Biochemist: The target is an MPN domain-containing protein from Cyanobacteriota: MIIISYQHLQIIYNHGESAYPEECCGLLLGYIQEGKKTVVEVIPTKNAWQGEAENFSGKSTDKAQGTPESQRRRYAIAPQTMLQVQKQAREKSLEIIGIFHSHPDYPSIPSEFDRLYAWQGYSYVITSIHQGKRWDIHSWVLDDNQQFQEEIIENSL

The starting minibinder is: MDDDIQRYRVRVRFDDEVFEFELERDAAGNLRLYALNASDARRDARAIKFAVMQVFFMAEESGALDSLVSLAEITIRRIQ

This is the structural model for those sequences.
Amino acid sequence: MIIISYQHLQIIYNHGESAYPEECCGLLLGYIQEGKKTVVEVIPTKNAWQGEAENFSGKSTDKAQGTPESQRRRYAIAPQTMLQVQKQAREKSLEIIGIFHSHPDYPSIPSEFDRLYAWQGYSYVITSIHQGKRWDIHSWVLDDNQQFQEEIIENSL
Amino acid sequence: MDDDIQRYRVRVRFDDEVFEFELERDAAGNLRLYALNASDARRDARAIKFAVMQVFFMAEESGALDSLVSLAEITIRRIQ
């Protein structure tokens, strides 16, 4: 289970609504006690899918170019952002415990892309943004068979 | 025959340390990331591996994996 305050949920929702019709993403910092995750800080991040494809030392193809449509179904957290946030979390005696992203106009259920790119140990918090408006939110974790299982979100405060 | 396995050498510089991995994509499309130095139990390892996989997937989508990939102190080189 993951504990997320109403204040932190608002940050996630607001980021998802602001990114609509594209996917938003960000990181969840907190701690884990007896298998229970507690969110302490929400870090909204830029969806880096489009920009990161252009920075490689190598060939770029037309299918490698980011478009507004590709960001409706995909997100990326820039590798440098991930590593910088890991340093910041360490300085605060926190951990990266999860990742959040939004599904514009589709359900808050992990897609096949979400599963293929997911990492064990993180909570995947997904909010559905329906026609630009927050709809619902669910959390997911990978099991030992690389399949997502729903994780209960519990509010604090 | 297993001549369809793709293999990559990965090098990450983080916090003045160097982490090295080998990444395999088998014929069925499964990915495996092996640490080549003894850092798997380190508290930063999950975030480092996540960052590596982000670079790998973005390079794969862009068709860049046949060349040296370099982004965010991470390099990926195809070796097979």

Nothing here is measured; both structures and outcomes are computed predictions.

How does the binder swap Q54E affect the thermodynamic favourability of binding?

Structural biologist: It is predicted to go up. Q54, on the binder's helix, only brushes target A76, I77 and P79. Glutamate forms a salt bridge with target R73 and a hydrogen bond to the I77 backbone, so adding negative charge at similar length probably explains the gain. Q54E is carried forward.

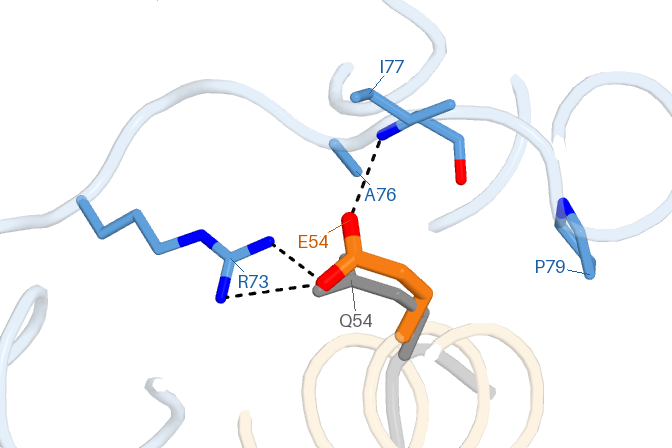
Q54E is shown with the old side chain gray, the new one orange, and target R73, A76, I77 and P79 blue. The close-ups each come from a single predicted structure, whose polar contacts are dashed; the discussion ignores those that don't recur across predictions.

Biochemist: Tell me whether adding D44L, E54D and V55A affects binding.

Structural biologist: It seems to: predicted binding weakens greatly. These helix swaps remove the carboxylate that engages target Q86 and R90, shorten the one reaching target R73, and trim the valine resting on target P79. The mutant cannot be placed reliably, so its contacts are unknown.

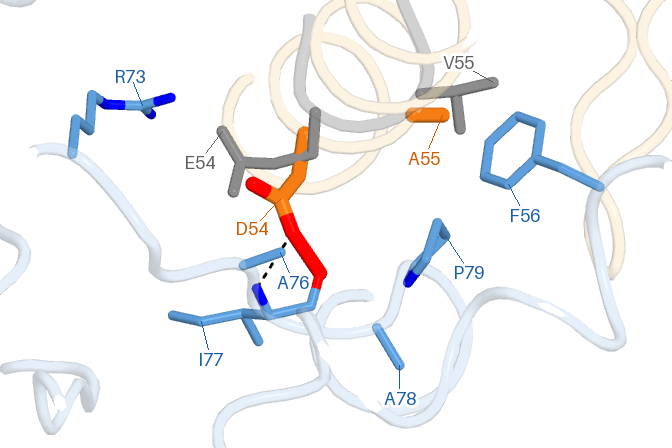
E54D and V55A are shown near target F56, R73, I77 and P79.

Biochemist: Up, down or flat: how do F14Y, F50Y and A72H affect binding?

Structural biologist: Far down, in the prediction. On the binder, strand residue Y14 adds a hydrogen bond to the target's K87 backbone, and loop residue H72 adds one to target Q80. Helix residue Y50 still meets target I77, M82 and I99 but exchanges Y122 for W119. A hydroxyl may be costly in that greasy pocket, though this mutant doesn't isolate it.

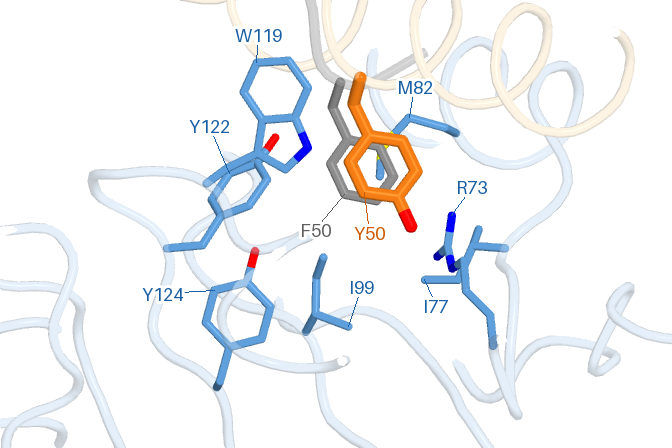
F50Y is shown among target I77, M82, I99, W119 and Y122.

Biochemist: S62T would impair recognition of the target. True?

Structural biologist: Not true; predicted recognition stays about steady. This helix serine lies against target F56, and threonine, with its extra methyl, also reaches target A53. That brings no clear benefit, so serine stays.

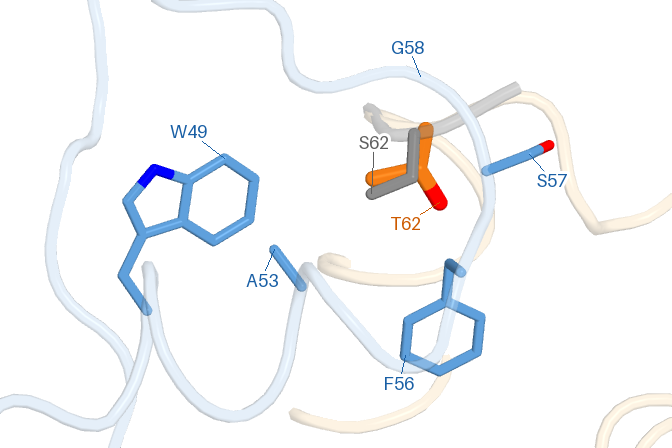
S62T is shown beside target A53 and F56.

Biochemist: Is binding enhanced by L33F, F57L and E61A?

Structural biologist: Yes, it is predicted to be enhanced. Binder strand position 33 stays against target W119, now with an aromatic ring. On the helix, L57 keeps target R73 and Y117 but lets go of W49, while A61 trades packing against target W49 and F113 for a backbone hydrogen bond to target T61. Ring packing or less crowding could help, but the contributions can't be separated. All three swaps join Q54E.

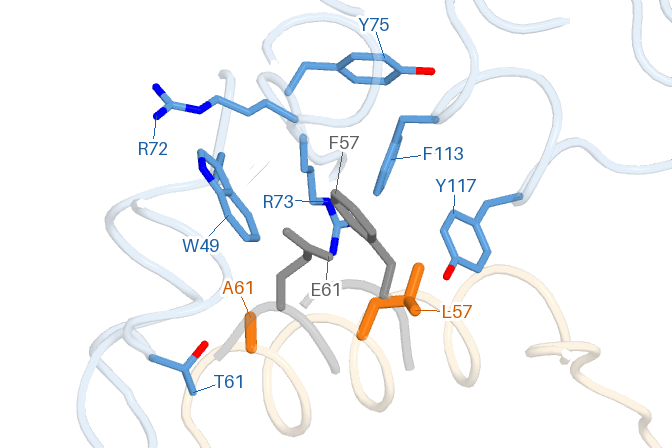
F57L and E61A are shown with target W49, T61, R73, F113 and Y117.

Biochemist: What do R42S, R43P and M53Q do to the favourability of binding?

Structural biologist: It is essentially unaffected in the model. Binder loop position 42 has no lasting contact either way. P43 meets target E95, giving up a backbone hydrogen bond to target Q86 but also removing a positive charge beside target R90. On the helix, Q53 keeps methionine's contacts with target Y117 and W119 and hydrogen-bonds to the Y117 backbone. Gains and losses may cancel, and none of these is kept.

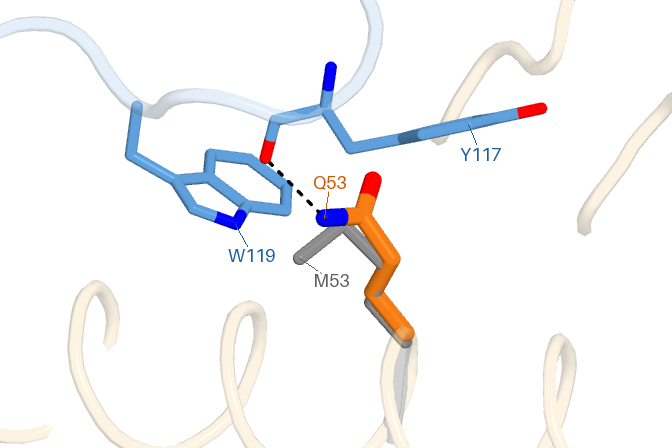
M53Q is shown against target Y117 and W119.

Biochemist: Is binding up, down or flat with D15R, I48V and F50G?

Structural biologist: Sharply down, by prediction, with no dependable bound arrangement. Binder loop residue D15 pairs with target K87 and R90, which would probably repel arginine. On the helix, I48 only grazes target L83, but F50 sits among target I77, M82, I99 and W119. Glycine would vacate that pocket and could loosen the helix.

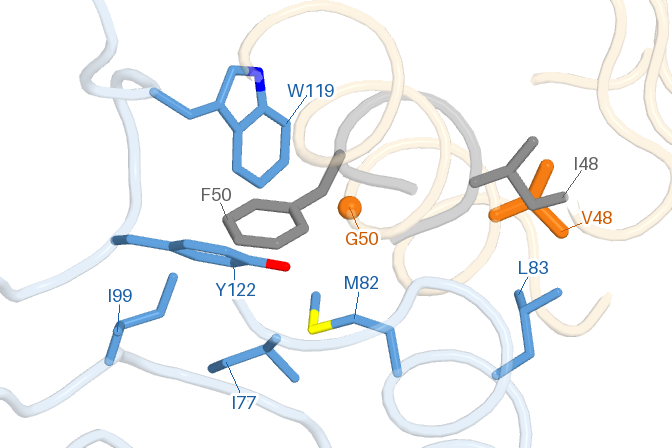
F50G and I48V are shown with target I77, M82, L83, I99 and W119.

Biochemist: F14W, R43G and E54R would impair recognition. True?

Structural biologist: True, predicted recognition is badly impaired, and the binder shifts. Its bulkier W14 keeps target K87 but moves from L83 to Q86, and G43 loses its hold on target Q86 and R90. Binder R54 lies against target P79 and Y117 without the salt bridge to R73. Charge reversal is a plausible contributor.

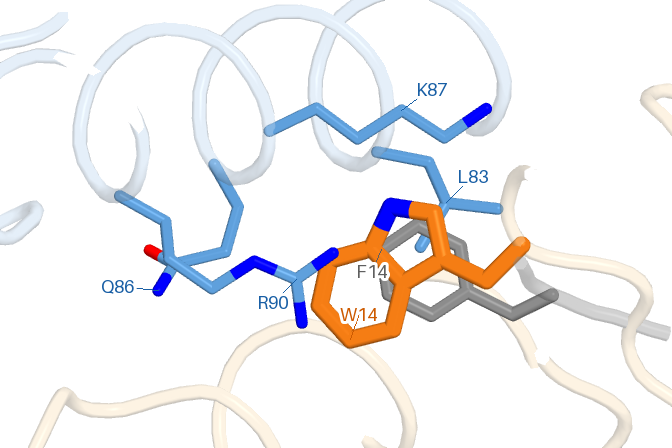
F14W is shown beside target L83, Q86, K87 and R90.

Biochemist: Do D15S, A47N and F50L enhance binding?

Structural biologist: No, modelled binding is greatly diminished. Binder S15 replaces salt bridges to target K87 and R90 with a hydrogen bond to R90. On the helix, N47 keeps target Q86, adds I96 and hydrogen-bonds to Y122. Binder L50 keeps target M82 and I99 but trades I77 and W119 for I96 and Y122. The new contacts apparently don't repay the lost charge and ring.

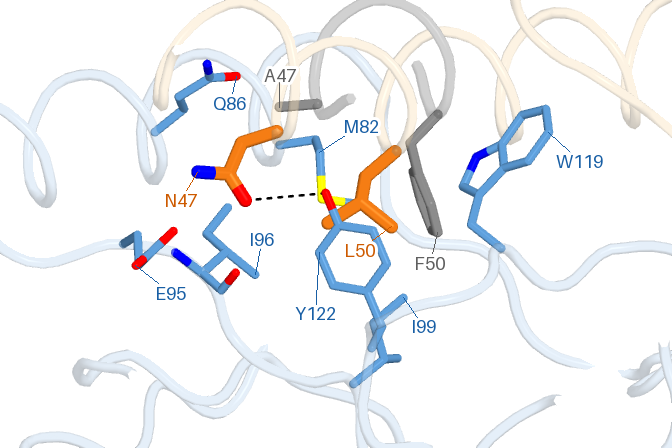
F50L and A47N are shown among target M82, Q86, I96, I99 and Y122.

Biochemist: How does the favourability of binding respond to I48V, K49Q and A61M?

Structural biologist: It is computed to fall steeply. Along the binder helix, V48 still skims target L83, Q49 still leans on target W119, and M61 adds packing against target W49 and F113. Elsewhere, binder F50 loses target I77 and binder L71 loses target F56, but other contacts form, so the size of the drop is unexplained.

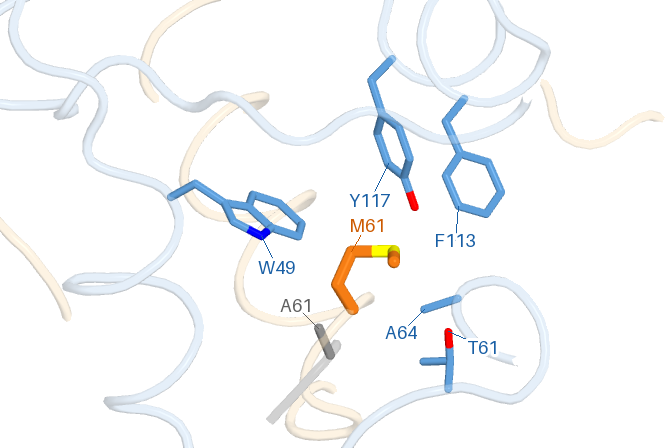
A61M is shown with target W49, T61 and F113.

Biochemist: Tell me whether E54D, A59D and S62P affect binding.

Structural biologist: They seem to: predicted binding weakens markedly. Binder D54 still pairs with target R73, but helix position 59 leaves target F56 to hydrogen-bond with S57, and P62 loses serine's faint contacts. The binder shifts, and its A64 and V69 also come off target F56. A charge beside that ring and a proline in the helix are both suspects.

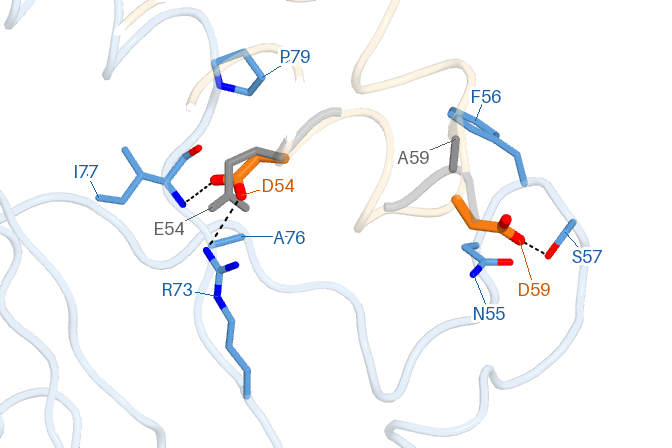
E54D and A59D are shown near target F56, S57, R73 and I77.

Biochemist: Up, down or flat for F50N, S62H and L71W?

Structural biologist: Down, the model predicts. Binder N50 hydrogen-bonds to target W119 and Y122 but loses I77 and I99. Binder H62 settles against target A53, and strand residue W71 extends beyond target F56 to A48, E52, A78 and P79. That broader coverage may not offset a small polar residue in the hydrophobic pocket.

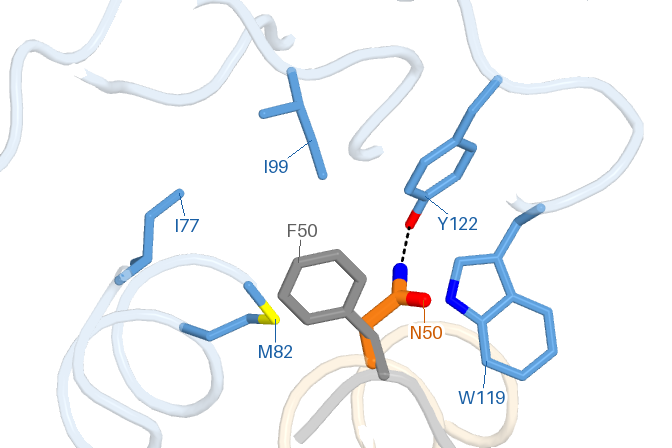
F50N is shown among target I77, M82, I99, W119 and Y122.

Biochemist: E54W would impair recognition. True?

Structural biologist: True, recognition is expected to suffer. Tryptophan lies against target Y75, A76 and F113, giving up glutamate's salt bridge to target R73 and its contact with P79. This site appears to prefer negative charge to extra bulk, so E54 stays.

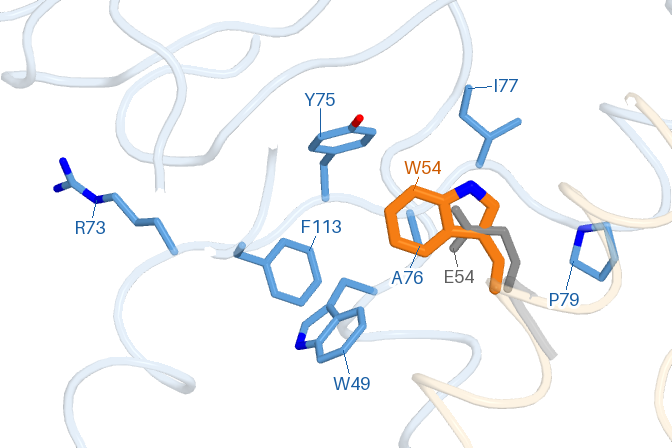
E54W is shown with target R73, Y75, A76, P79 and F113.

Biochemist: Is binding enhanced by A51F, V55N and A59Q?

Structural biologist: No, it is predicted to be much diminished, and no trustworthy complex emerges. In the best design so far, these small helix residues fit against the nonpolar surface of target F56, P79 and L83. Phenylalanine may be too large there and the amides too polar, but there are no new contacts to judge by.

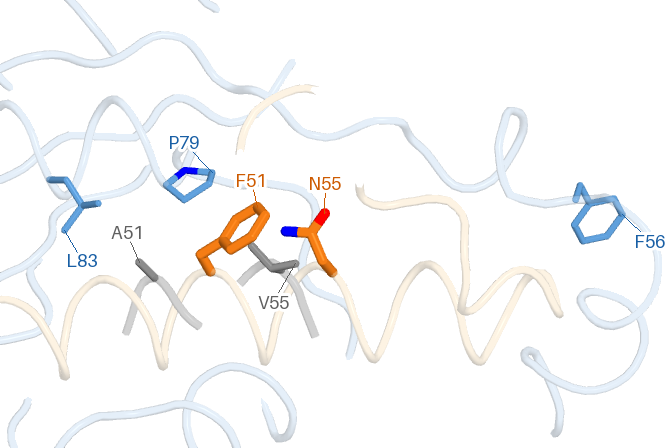
A51F and V55N are shown beside target F56, P79 and L83.

Biochemist: How is the favourability of binding affected by D15E, F21Y and E60L?

Structural biologist: It goes up in the prediction. The longer binder E15 keeps the salt bridge to target R90 and now rests against K87 instead of pairing with it. Binder strand position 21 and helix position 60 have no persistent target contact before or after. Elsewhere, the binder's G29 backbone replaces its R25 in hydrogen-bonding to target Y117, and its F50 regains target Y122. No single cause stands out, and all three swaps are carried forward.

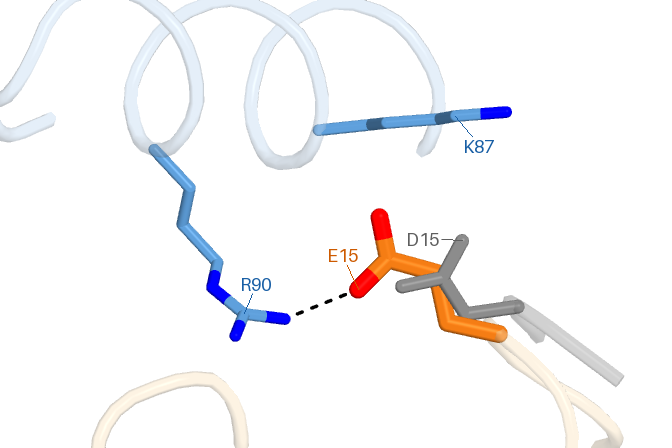
D15E is shown with target K87 and R90.

Biochemist: Tell me whether R43P, K49Q and V55I affect binding.

Structural biologist: They seem to: computed binding weakens greatly. Binder P43 loses contact with target R90, while Q49 and I55 stay against target W119 and P79, respectively. Binder A72 comes off P79, perhaps displaced by the larger isoleucine, but such modest changes hardly explain so large a loss.

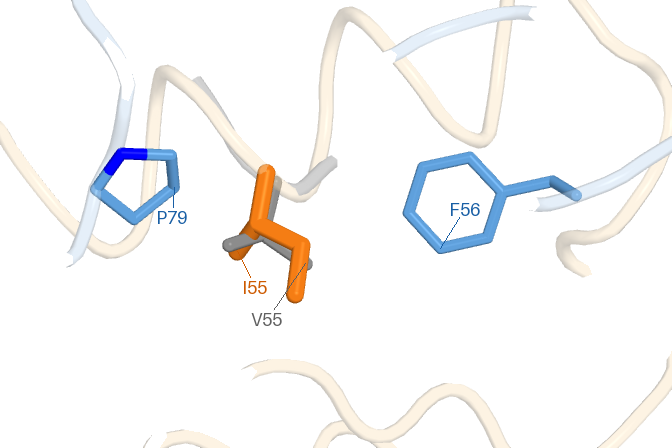
V55I is shown near target F56 and P79.

Biochemist: Which design comes out best overall?

Structural biologist: The one combining D15E, F21Y, L33F, Q54E, F57L, E60L and E61A. It is predicted to bind far better than the start, with a confidently modelled interface. Its sequence is: MDDDIQRYRVRVRFEDEVFEYELERDAAGNLRFYALNASDARRDARAIKFAVMEVFLMALASGALDSLVSLAEITIRRIQ

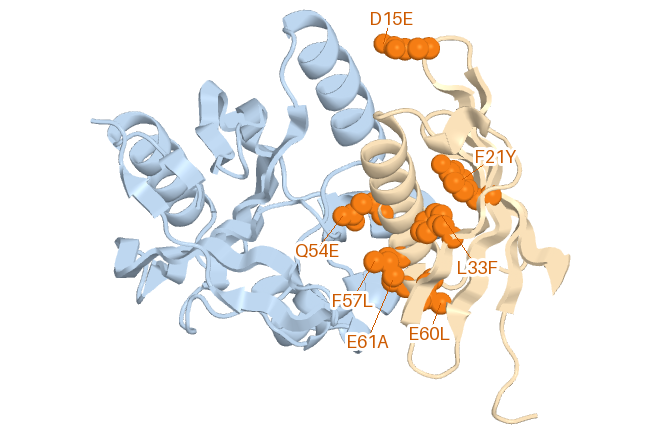
The whole final complex is shown with the target pale blue, the binder pale orange, and side chains that differ from the start as orange spheres.

Biochemist: So what does this target want from a binder?

Structural biologist: The predictions favour a closely fitting, largely nonpolar helix supported by acidic residues. Binder F50 sits among target I77, M82, I99, W119 and Y122, and every mutant replacing it fares worse, though always with other swaps present. Compact binder residues A51, V55 and A59 cover target L83, P79 and F56, with binder M58, V69 and L71 also surrounding F56. Binder F33, K49, M53 and L57 cover the rings of target W119 and Y117.

Acids at binder positions 15 and 44 suit the basic patch around target R90. Glutamate at binder position 54 is the only gain isolated by a single swap, probably through attraction to target R73, although the final model shows it against A76 and P79 without that salt bridge.

Mostly on the evidence of combined swaps, the predictions argue against positive charge at binder positions 15 and 54, smaller or more polar residues at 50, bulk or polarity at 51, 55 and 59, glutamine at 49, and proline within the helix. They favour preserving the nonpolar fit and complementary charges over simply adding contacts.